User: How does a small helical binder grip a helix whose face mixes glycines and alanines, which offer almost no side chain, with bulky hydrophobic and charged residues? The target is a periplasmic heavy metal sensor from Gemmatimonadota.

Target sequence: MKKTALFLVALGVAIPLGGSTQALLAQEEAPAAAGQDPLFRTLFPPELIMQHRRTIGLNDEQRDAISRLISDLQGRVLGLQWELAAEVEELAVITGRPQVDLDRALDQMDSVLDKEKDIKQAHLEMLVRIKNILTPEQQAQLEELRRSGG

Starting minibinder: SEEELRRERREFLRRFMDKFQRFVDSPEKSREDAEELLEMIKEADENYPELQSDFERELLRQFEAYLEAQLSA

Predicted starting complex, target first:
Amino acid sequence: MKKTALFLVALGVAIPLGGSTQALLAQEEAPAAAGQDPLFRTLFPPELIMQHRRTIGLNDEQRDAISRLISDLQGRVLGLQWELAAEVEELAVITGRPQVDLDRALDQMDSVLDKEKDIKQAHLEMLVRIKNILTPEQQAQLEELRRSGG
Amino acid sequence: SEEELRRERREFLRRFMDKFQRFVDSPEKSREDAEELLEMIKEADENYPELQSDFERELLRQFEAYLEAQLSA
């Protein structure tokens, strides 16, 4: 069973330059608790919603819609992660020369940052669409549960 | 040659990624397409084991888990 820390790794994590590929994946996985990330603190991560689904009265249509959004994010992020790895490898090629072309390195860094931006935006899009599926009452209940559960 | 094997692998994975992206973008997730993609992952593991980094192996496992979840849905 491969439920390791690498599942959904790319969700909203900055990627350290020069780190190992595994460090990259582990860092991207850390924001699986997106509710603790300052960027997303007013949003509801799927884990929080599913943990309290009975309490907030999550219905079948909402559950199915949320599941589709999660699946769509997972597929998009996997593709973006593969592309990001390629951009990071190209940067390593450029900077690995004895004489480094600074302009090329900076241009390639822009490509790396563009992929990181795409991943963050995909995560935000999912969380916003999930929030908009929930009723205001459900949202208020989740806020109370998040405060009391820690 | 090793260079030829690296080129072959690169082309294979590019075809995999193109097919994977079309699968993700498809409004209808074909069981046959998911199974074909899973077979391509197995083929990559079998034909290019010496060229796969630990990172690539881990990411392919995540592709595999995603595709298997589509078959179970």

Advisor: It has to match an uneven surface while keeping any buried polar groups paired. All structures and outcomes here come from computational prediction, with no experimental check. Substitutions are always in the binder, and each trial is compared with the working design, the best one so far.

User: The first trial combines Val24Glu, Phe55Tyr and Glu56Tyr. The original residues lie against the target's Gly75 and Arg76, Ala85, and Trp82, respectively. What happens?

Advisor: The combination is expected to reduce affinity sharply, and no reliable bound arrangement emerges. A new charge on helix 1 or added bulk on helix 3 could be responsible, but the effects cannot be separated.

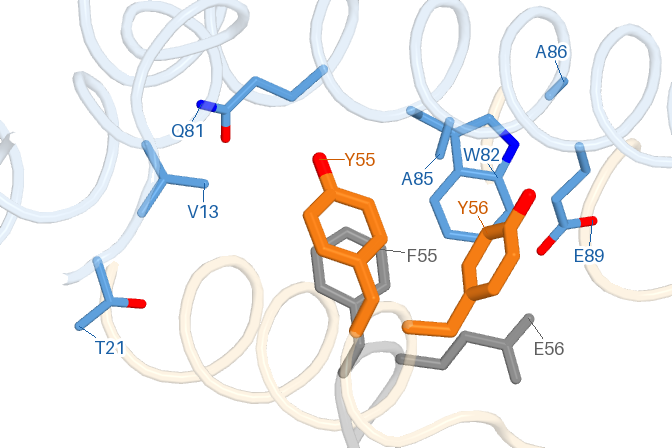
Phe55Tyr and Glu56Tyr near the target's Trp82 and Ala85, with old side chains gray, new ones orange and target residues blue. In every panel, a dashed line is a polar contact in that particular model; the text goes by what most predictions agree on, which may be fewer bonds.

User: What about Phe20Ser, Val24Leu and Phe63Asn together? Phe20 covers the target's Gly75 and Leu78, Val24 meets Gly75 and Arg76, and Phe63 meets Leu78 and Trp82.

Advisor: These are expected to hurt badly, leaving the binder without a dependable placement. Trading two aromatic rings for small polar groups plausibly strips away hydrophobic packing, though no single substitution can be blamed.

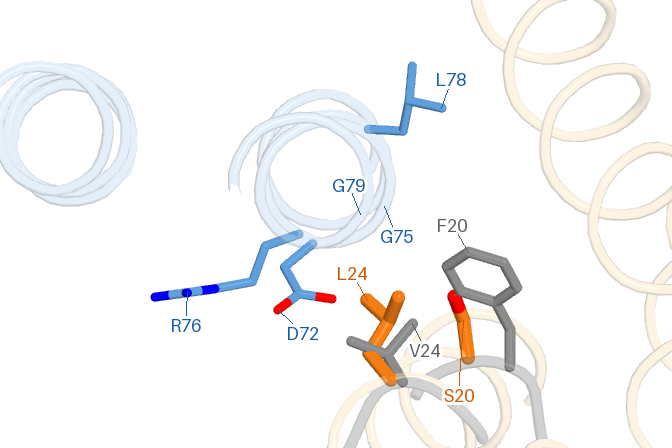
Val24Leu and Phe20Ser beside the target's Gly75, Arg76 and Leu78.

User: Leu59, on helix 3, touches the target's Gln81 and Trp82. How does Leu59Glu fare?

Advisor: Predicted affinity is about the same, so Leu59 stays. Glutamate loses Gln81 but still rests on Trp82, perhaps using its methylene groups while its charge remains in water.

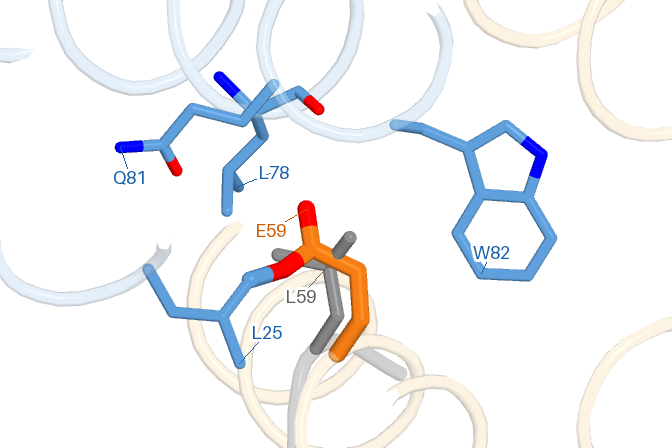
Leu59Glu with the target's Gln81 and Trp82.

User: Further along that helix, Tyr66 lies over the target's Gln74, Gly75 and Leu78. What does Tyr66Trp do?

Advisor: It is expected to enhance affinity, and it joins the working design. Tryptophan keeps those contacts, adds packing on the target's Ser71, and hydrogen bonds to that serine's backbone and side chain. The binder shifts, bringing its Phe63 against the target's Gly79. The broader ring probably suits the flat patch around Gly75.

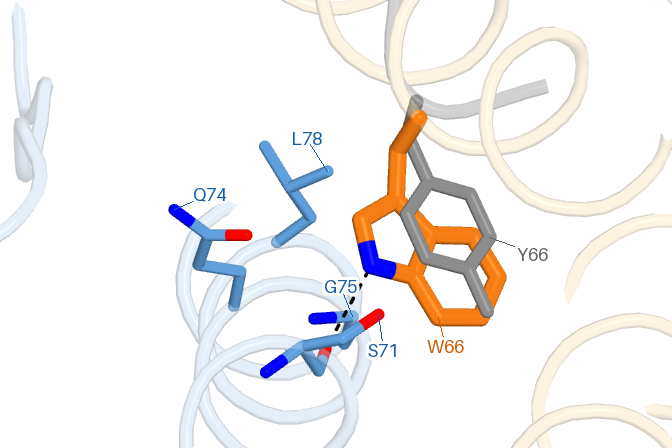
Tyr66Trp beside the target's Ser71, Gln74, Gly75 and Leu78.

User: And Trp66Thr, replacing that ring and its contacts from Ser71 to Leu78 on the target?

Advisor: A large loss of affinity is expected, with no trustworthy complex. Threonine can form hydrogen bonds, but it is probably too short to cover this patch.

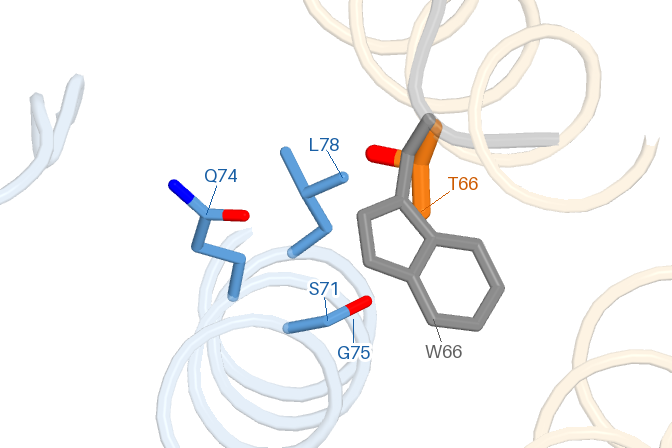
Trp66Thr, overlaid on the earlier pose, near the target's Ser71, Gly75 and Leu78.

User: Next come Leu13Ala, Met17Leu and Phe55Val. Leu13 touches the target's Trp82, Met17 touches Gly79 and Trp82, and Phe55 now touches Ala5, Phe7 and Ala85.

Advisor: This set is expected to hurt severely, and the binder's position becomes uncertain. All three remain hydrophobic but are shorter, so thinner packing is a reasonable guess for the group.

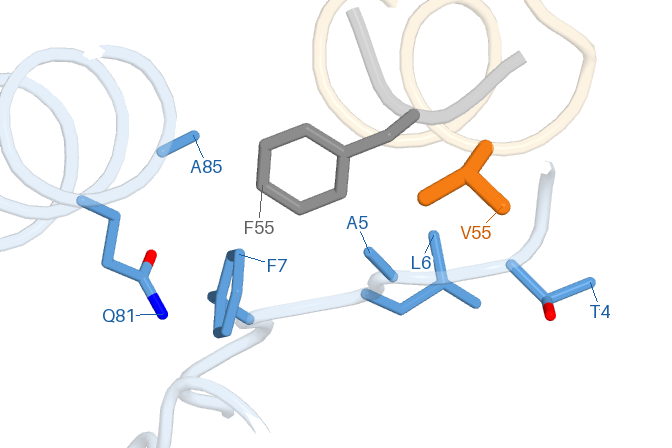
Phe55Val, overlaid on the earlier pose, near the target's Ala5, Phe7 and Ala85.

User: What if Leu13, on helix 1 against the target's Trp82, changes alone through Leu13Lys?

Advisor: That is expected to reduce affinity. Lysine still leans on Trp82 and gains a salt bridge to the target's Glu89, but the binder moves and its Phe63 leaves the target's Gly79. The ion pair apparently fails to compensate for losing leucine's branched, nonpolar shape.

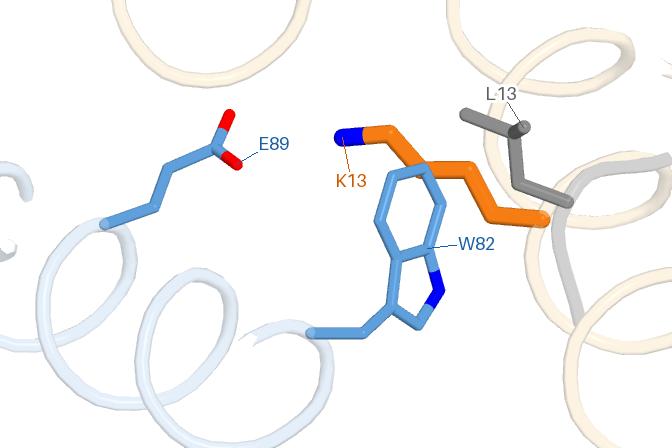
Leu13Lys with the target's Trp82 and Glu89, the old binder overlaid on the new pose.

User: Gln21, also on helix 1, makes no consistent contact with the target. What comes of Gln21Asn?

Advisor: It is expected to help and is carried forward. Asparagine hydrogen bonds to the target's Glu83, and the pose adjusts, costing the binder's Trp66 its bond to the Ser71 side chain, though not to the backbone. The shorter amide may be better placed to meet the carboxylate.

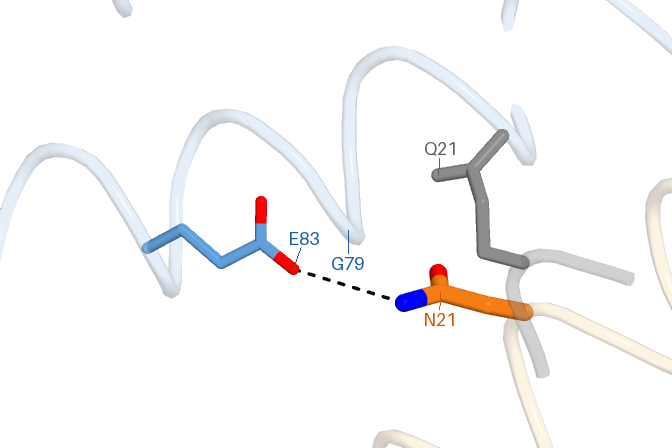
Gln21Asn near the target's Gly79 and Glu83.

User: Consider Lys29Glu, Leu60Pro and Gln62Trp. Lys29, in a loop, forms a salt bridge with the target's Asp72, while Leu60 contacts Trp82 and Gln62 contacts Leu78.

Advisor: Affinity is expected to fall steeply, and no convincing complex forms. Each is suspect: glutamate could repel Asp72, proline could disrupt helix 3, and tryptophan could crowd Leu78.

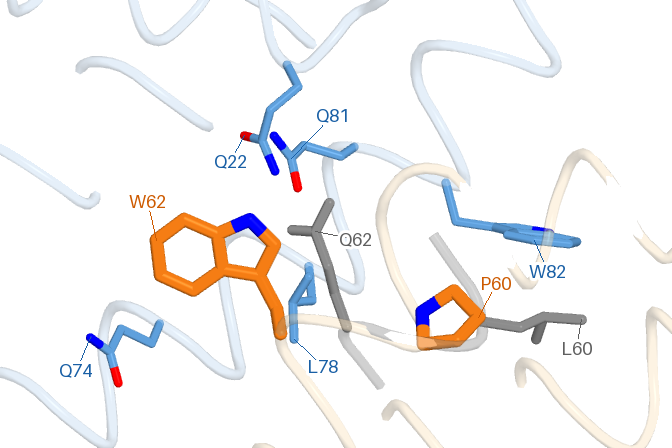
Gln62Trp and Leu60Pro, overlaid on the earlier pose, near the target's Leu78 and Trp82.

User: How about Phe55Thr, Phe63Leu and Gln70Asn? Phe55 now sits on the target's Thr21 and Ala85, Phe63 spans Leu78, Gly79 and Trp82, and Gln70 hydrogen bonds to Ser71.

Advisor: Together they are expected to enhance affinity, and all three enter the working design. Leu63 keeps the target's Leu78 and Trp82, while Thr55 only grazes Gly18 and Ala85, and Asn70 only brushes Ser71.

The binder also settles differently. Its Arg10 pairs with the target's Glu90, Leu13 reaches Glu83, and Phe16 meets Trp82. Meanwhile its Met17 leaves Trp82, Val24 leaves Gly75, and Asn21 loses the Glu83 bond. Smaller side chains may permit a better overall fit, but none earns individual credit.

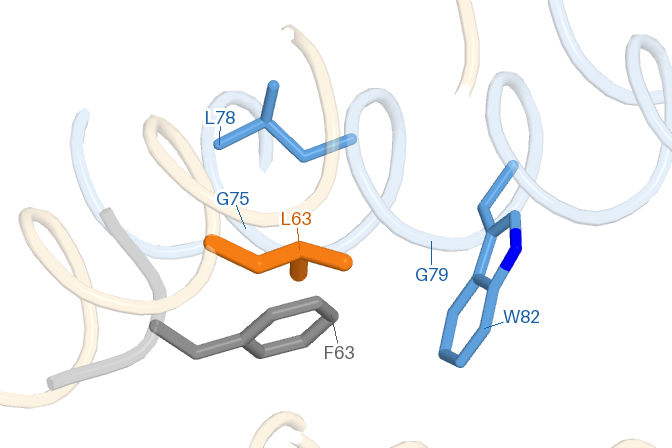
Phe63Leu with the target's Leu78, Gly79 and Trp82.

User: Now take Arg10Gln, Val24Ala and Thr55Val. Arg10 has that salt bridge to the target's Glu90, Val24 rests on Asp72 and Arg76, and Thr55 skims Gly18 and Ala85.

Advisor: The three are expected to hurt considerably. Gln10 and Ala24 retain only faint contact with the same partners, and Val55 scarcely reaches the target's Thr21 and Ala85. Loosening helix 1 at two points may explain it, although Val55 could contribute.

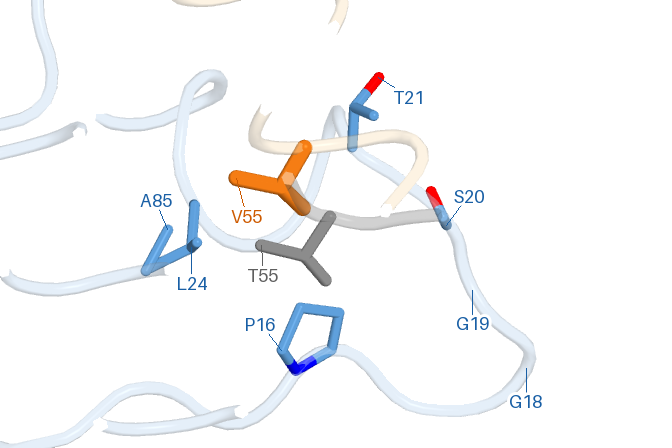
Thr55Val near the target's Gly18, Thr21 and Ala85.

User: What about Leu13Ala by itself, with leucine now contacting the target's Trp82 and Glu83?

Advisor: This alone is expected to reduce affinity greatly, and no credible pose remains. A methyl group probably leaves a gap beside Trp82. Taken with the lysine result, this suggests that both size and nonpolar character matter here.

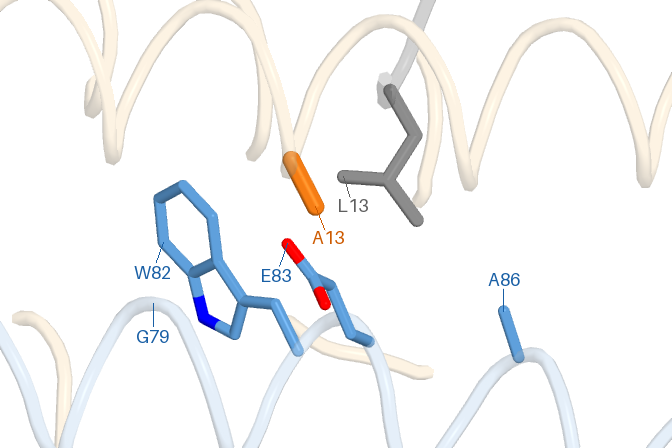
Leu13Ala beside the target's Trp82 and Glu83.

User: Arg10Lys keeps the charge of the residue paired with the target's Glu90. Does it matter?

Advisor: Little change in affinity is expected, and Arg10 stays. Lysine makes no lasting target contact, so the salt bridge appears dispensable. That also cautions against blaming its loss for the result with Arg10Gln, Val24Ala and Thr55Val.

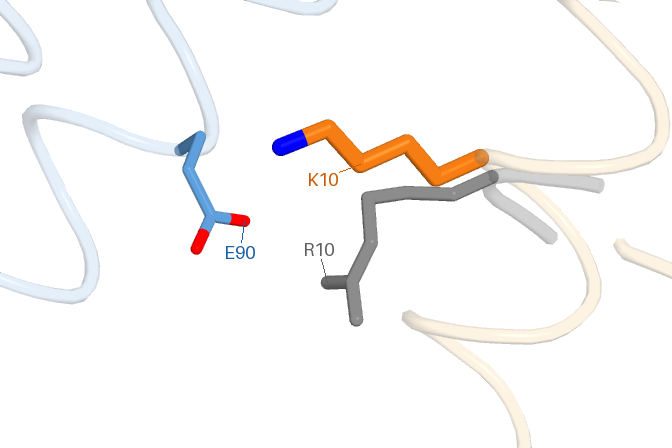
Arg10Lys near the target's Glu90.

User: Its neighbor Arg9 only lightly touches the target's Trp82 and Ala86. What about Arg9Phe?

Advisor: It is expected neither to help nor to hurt, so it is not kept. Phenylalanine packs against Trp82, while the hydrogen bond to that tryptophan passes from the binder's Glu56 to its Gln52. The added contact may merely offset the rearrangement.

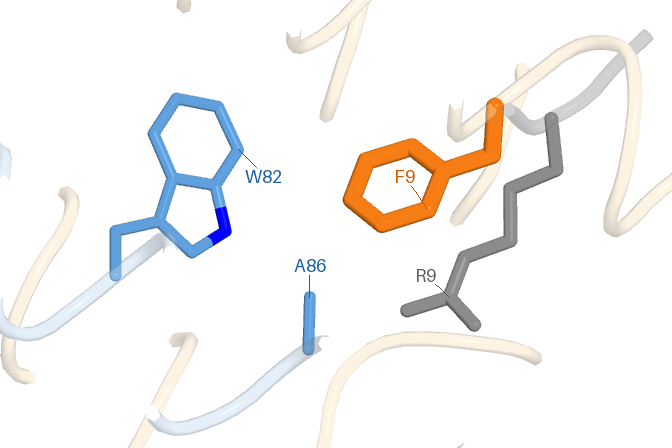
Arg9Phe with the target's Trp82 and Ala86.

User: In the working design, the loop residue Gln52 just brushes the target's Trp82. What does Gln52Ala do?

Advisor: The substitution is expected to hurt. Alanine has no persistent target contact, but losing so faint a touch hardly explains the result. Glutamine might help shape the loop.

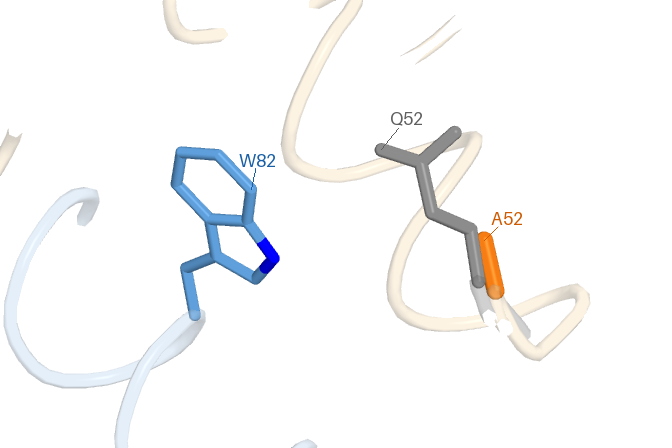
Gln52Ala near the target's Trp82.

User: And Glu58Asp, at a helix 3 position with no regular target contact?

Advisor: Expected affinity is essentially unchanged, and Glu58 remains. Aspartate also stays clear of the target, so the same charge on a shorter chain probably makes little difference.

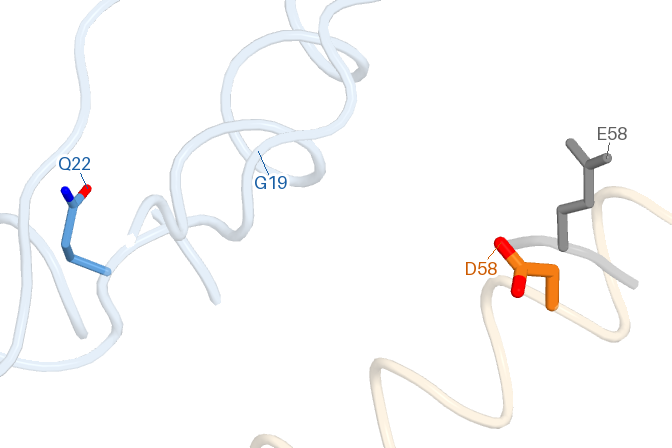
Glu58Asp near the target's Gly19 and Gln22.

User: Trp66 still bonds to the backbone of the target's Ser71 and covers Ser71, Gln74, Gly75 and Leu78. What happens with Trp66Ser?

Advisor: It is expected to reduce affinity drastically. Serine keeps only a marginal contact with Leu78, and the binder's Val24 loses the target's Arg76. As with threonine, a small hydroxyl side chain seems unable to replace a broad ring.

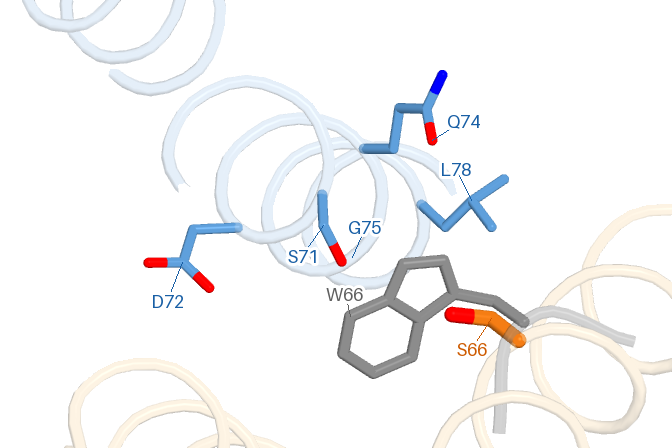
Trp66Ser beside the target's Ser71, Gln74, Gly75 and Leu78.

User: Which design comes out best overall?

Advisor: The one carrying Gln21Asn, Phe55Thr, Phe63Leu, Tyr66Trp and Gln70Asn. Its predicted affinity is far better than the starting design's, and its interface is modelled with confidence.

Final sequence: SEEELRRERREFLRRFMDKFNRFVDSPEKSREDAEELLEMIKEADENYPELQSDTERELLRQLEAWLEANLSA

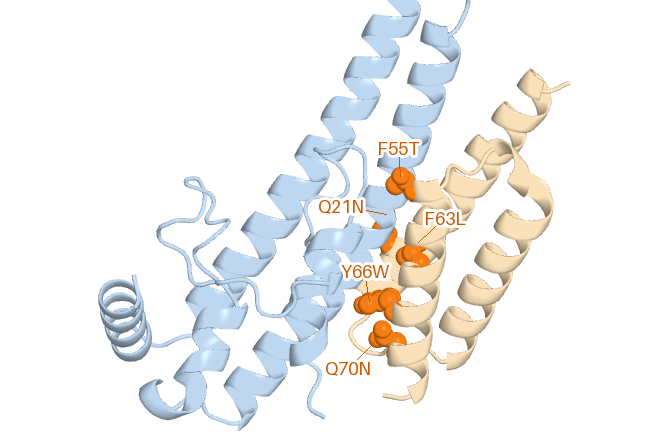
The final complex, with the target pale blue, the binder pale orange and side chains that differ from the start as orange spheres.

User: So what does this target want from a binder?

Advisor: The predictions favor two anchors. One is a large aromatic at binder position 66, preferably tryptophan, covering the target's Gly75 and Leu78 and bonding to the Ser71 backbone. The other is a substantial nonpolar side chain such as leucine at position 13, against the target's Trp82.

The binder's Phe16, Leu60 and Leu63 also surround Trp82, with Glu56 supplying a hydrogen bond, while Met17 and Phe20 cover the target's glycines. At the edge, the binder's Val24 rests on the target's Asp72 and Arg76, which pair with its Lys29 and Asp25, respectively. These roles are inferred mainly from contacts.

The predictions also favor keeping the binder's Gln52, along with Asn21, although its hydrogen bond does not persist, and Thr55, Leu63 and Asn70 as a set. Positions 9, 10, 58 and 59 tolerate the single substitutions tried. They argue against small residues at either anchor, a positive charge at position 13, and assuming that an extra salt bridge will repay lost hydrophobic fit.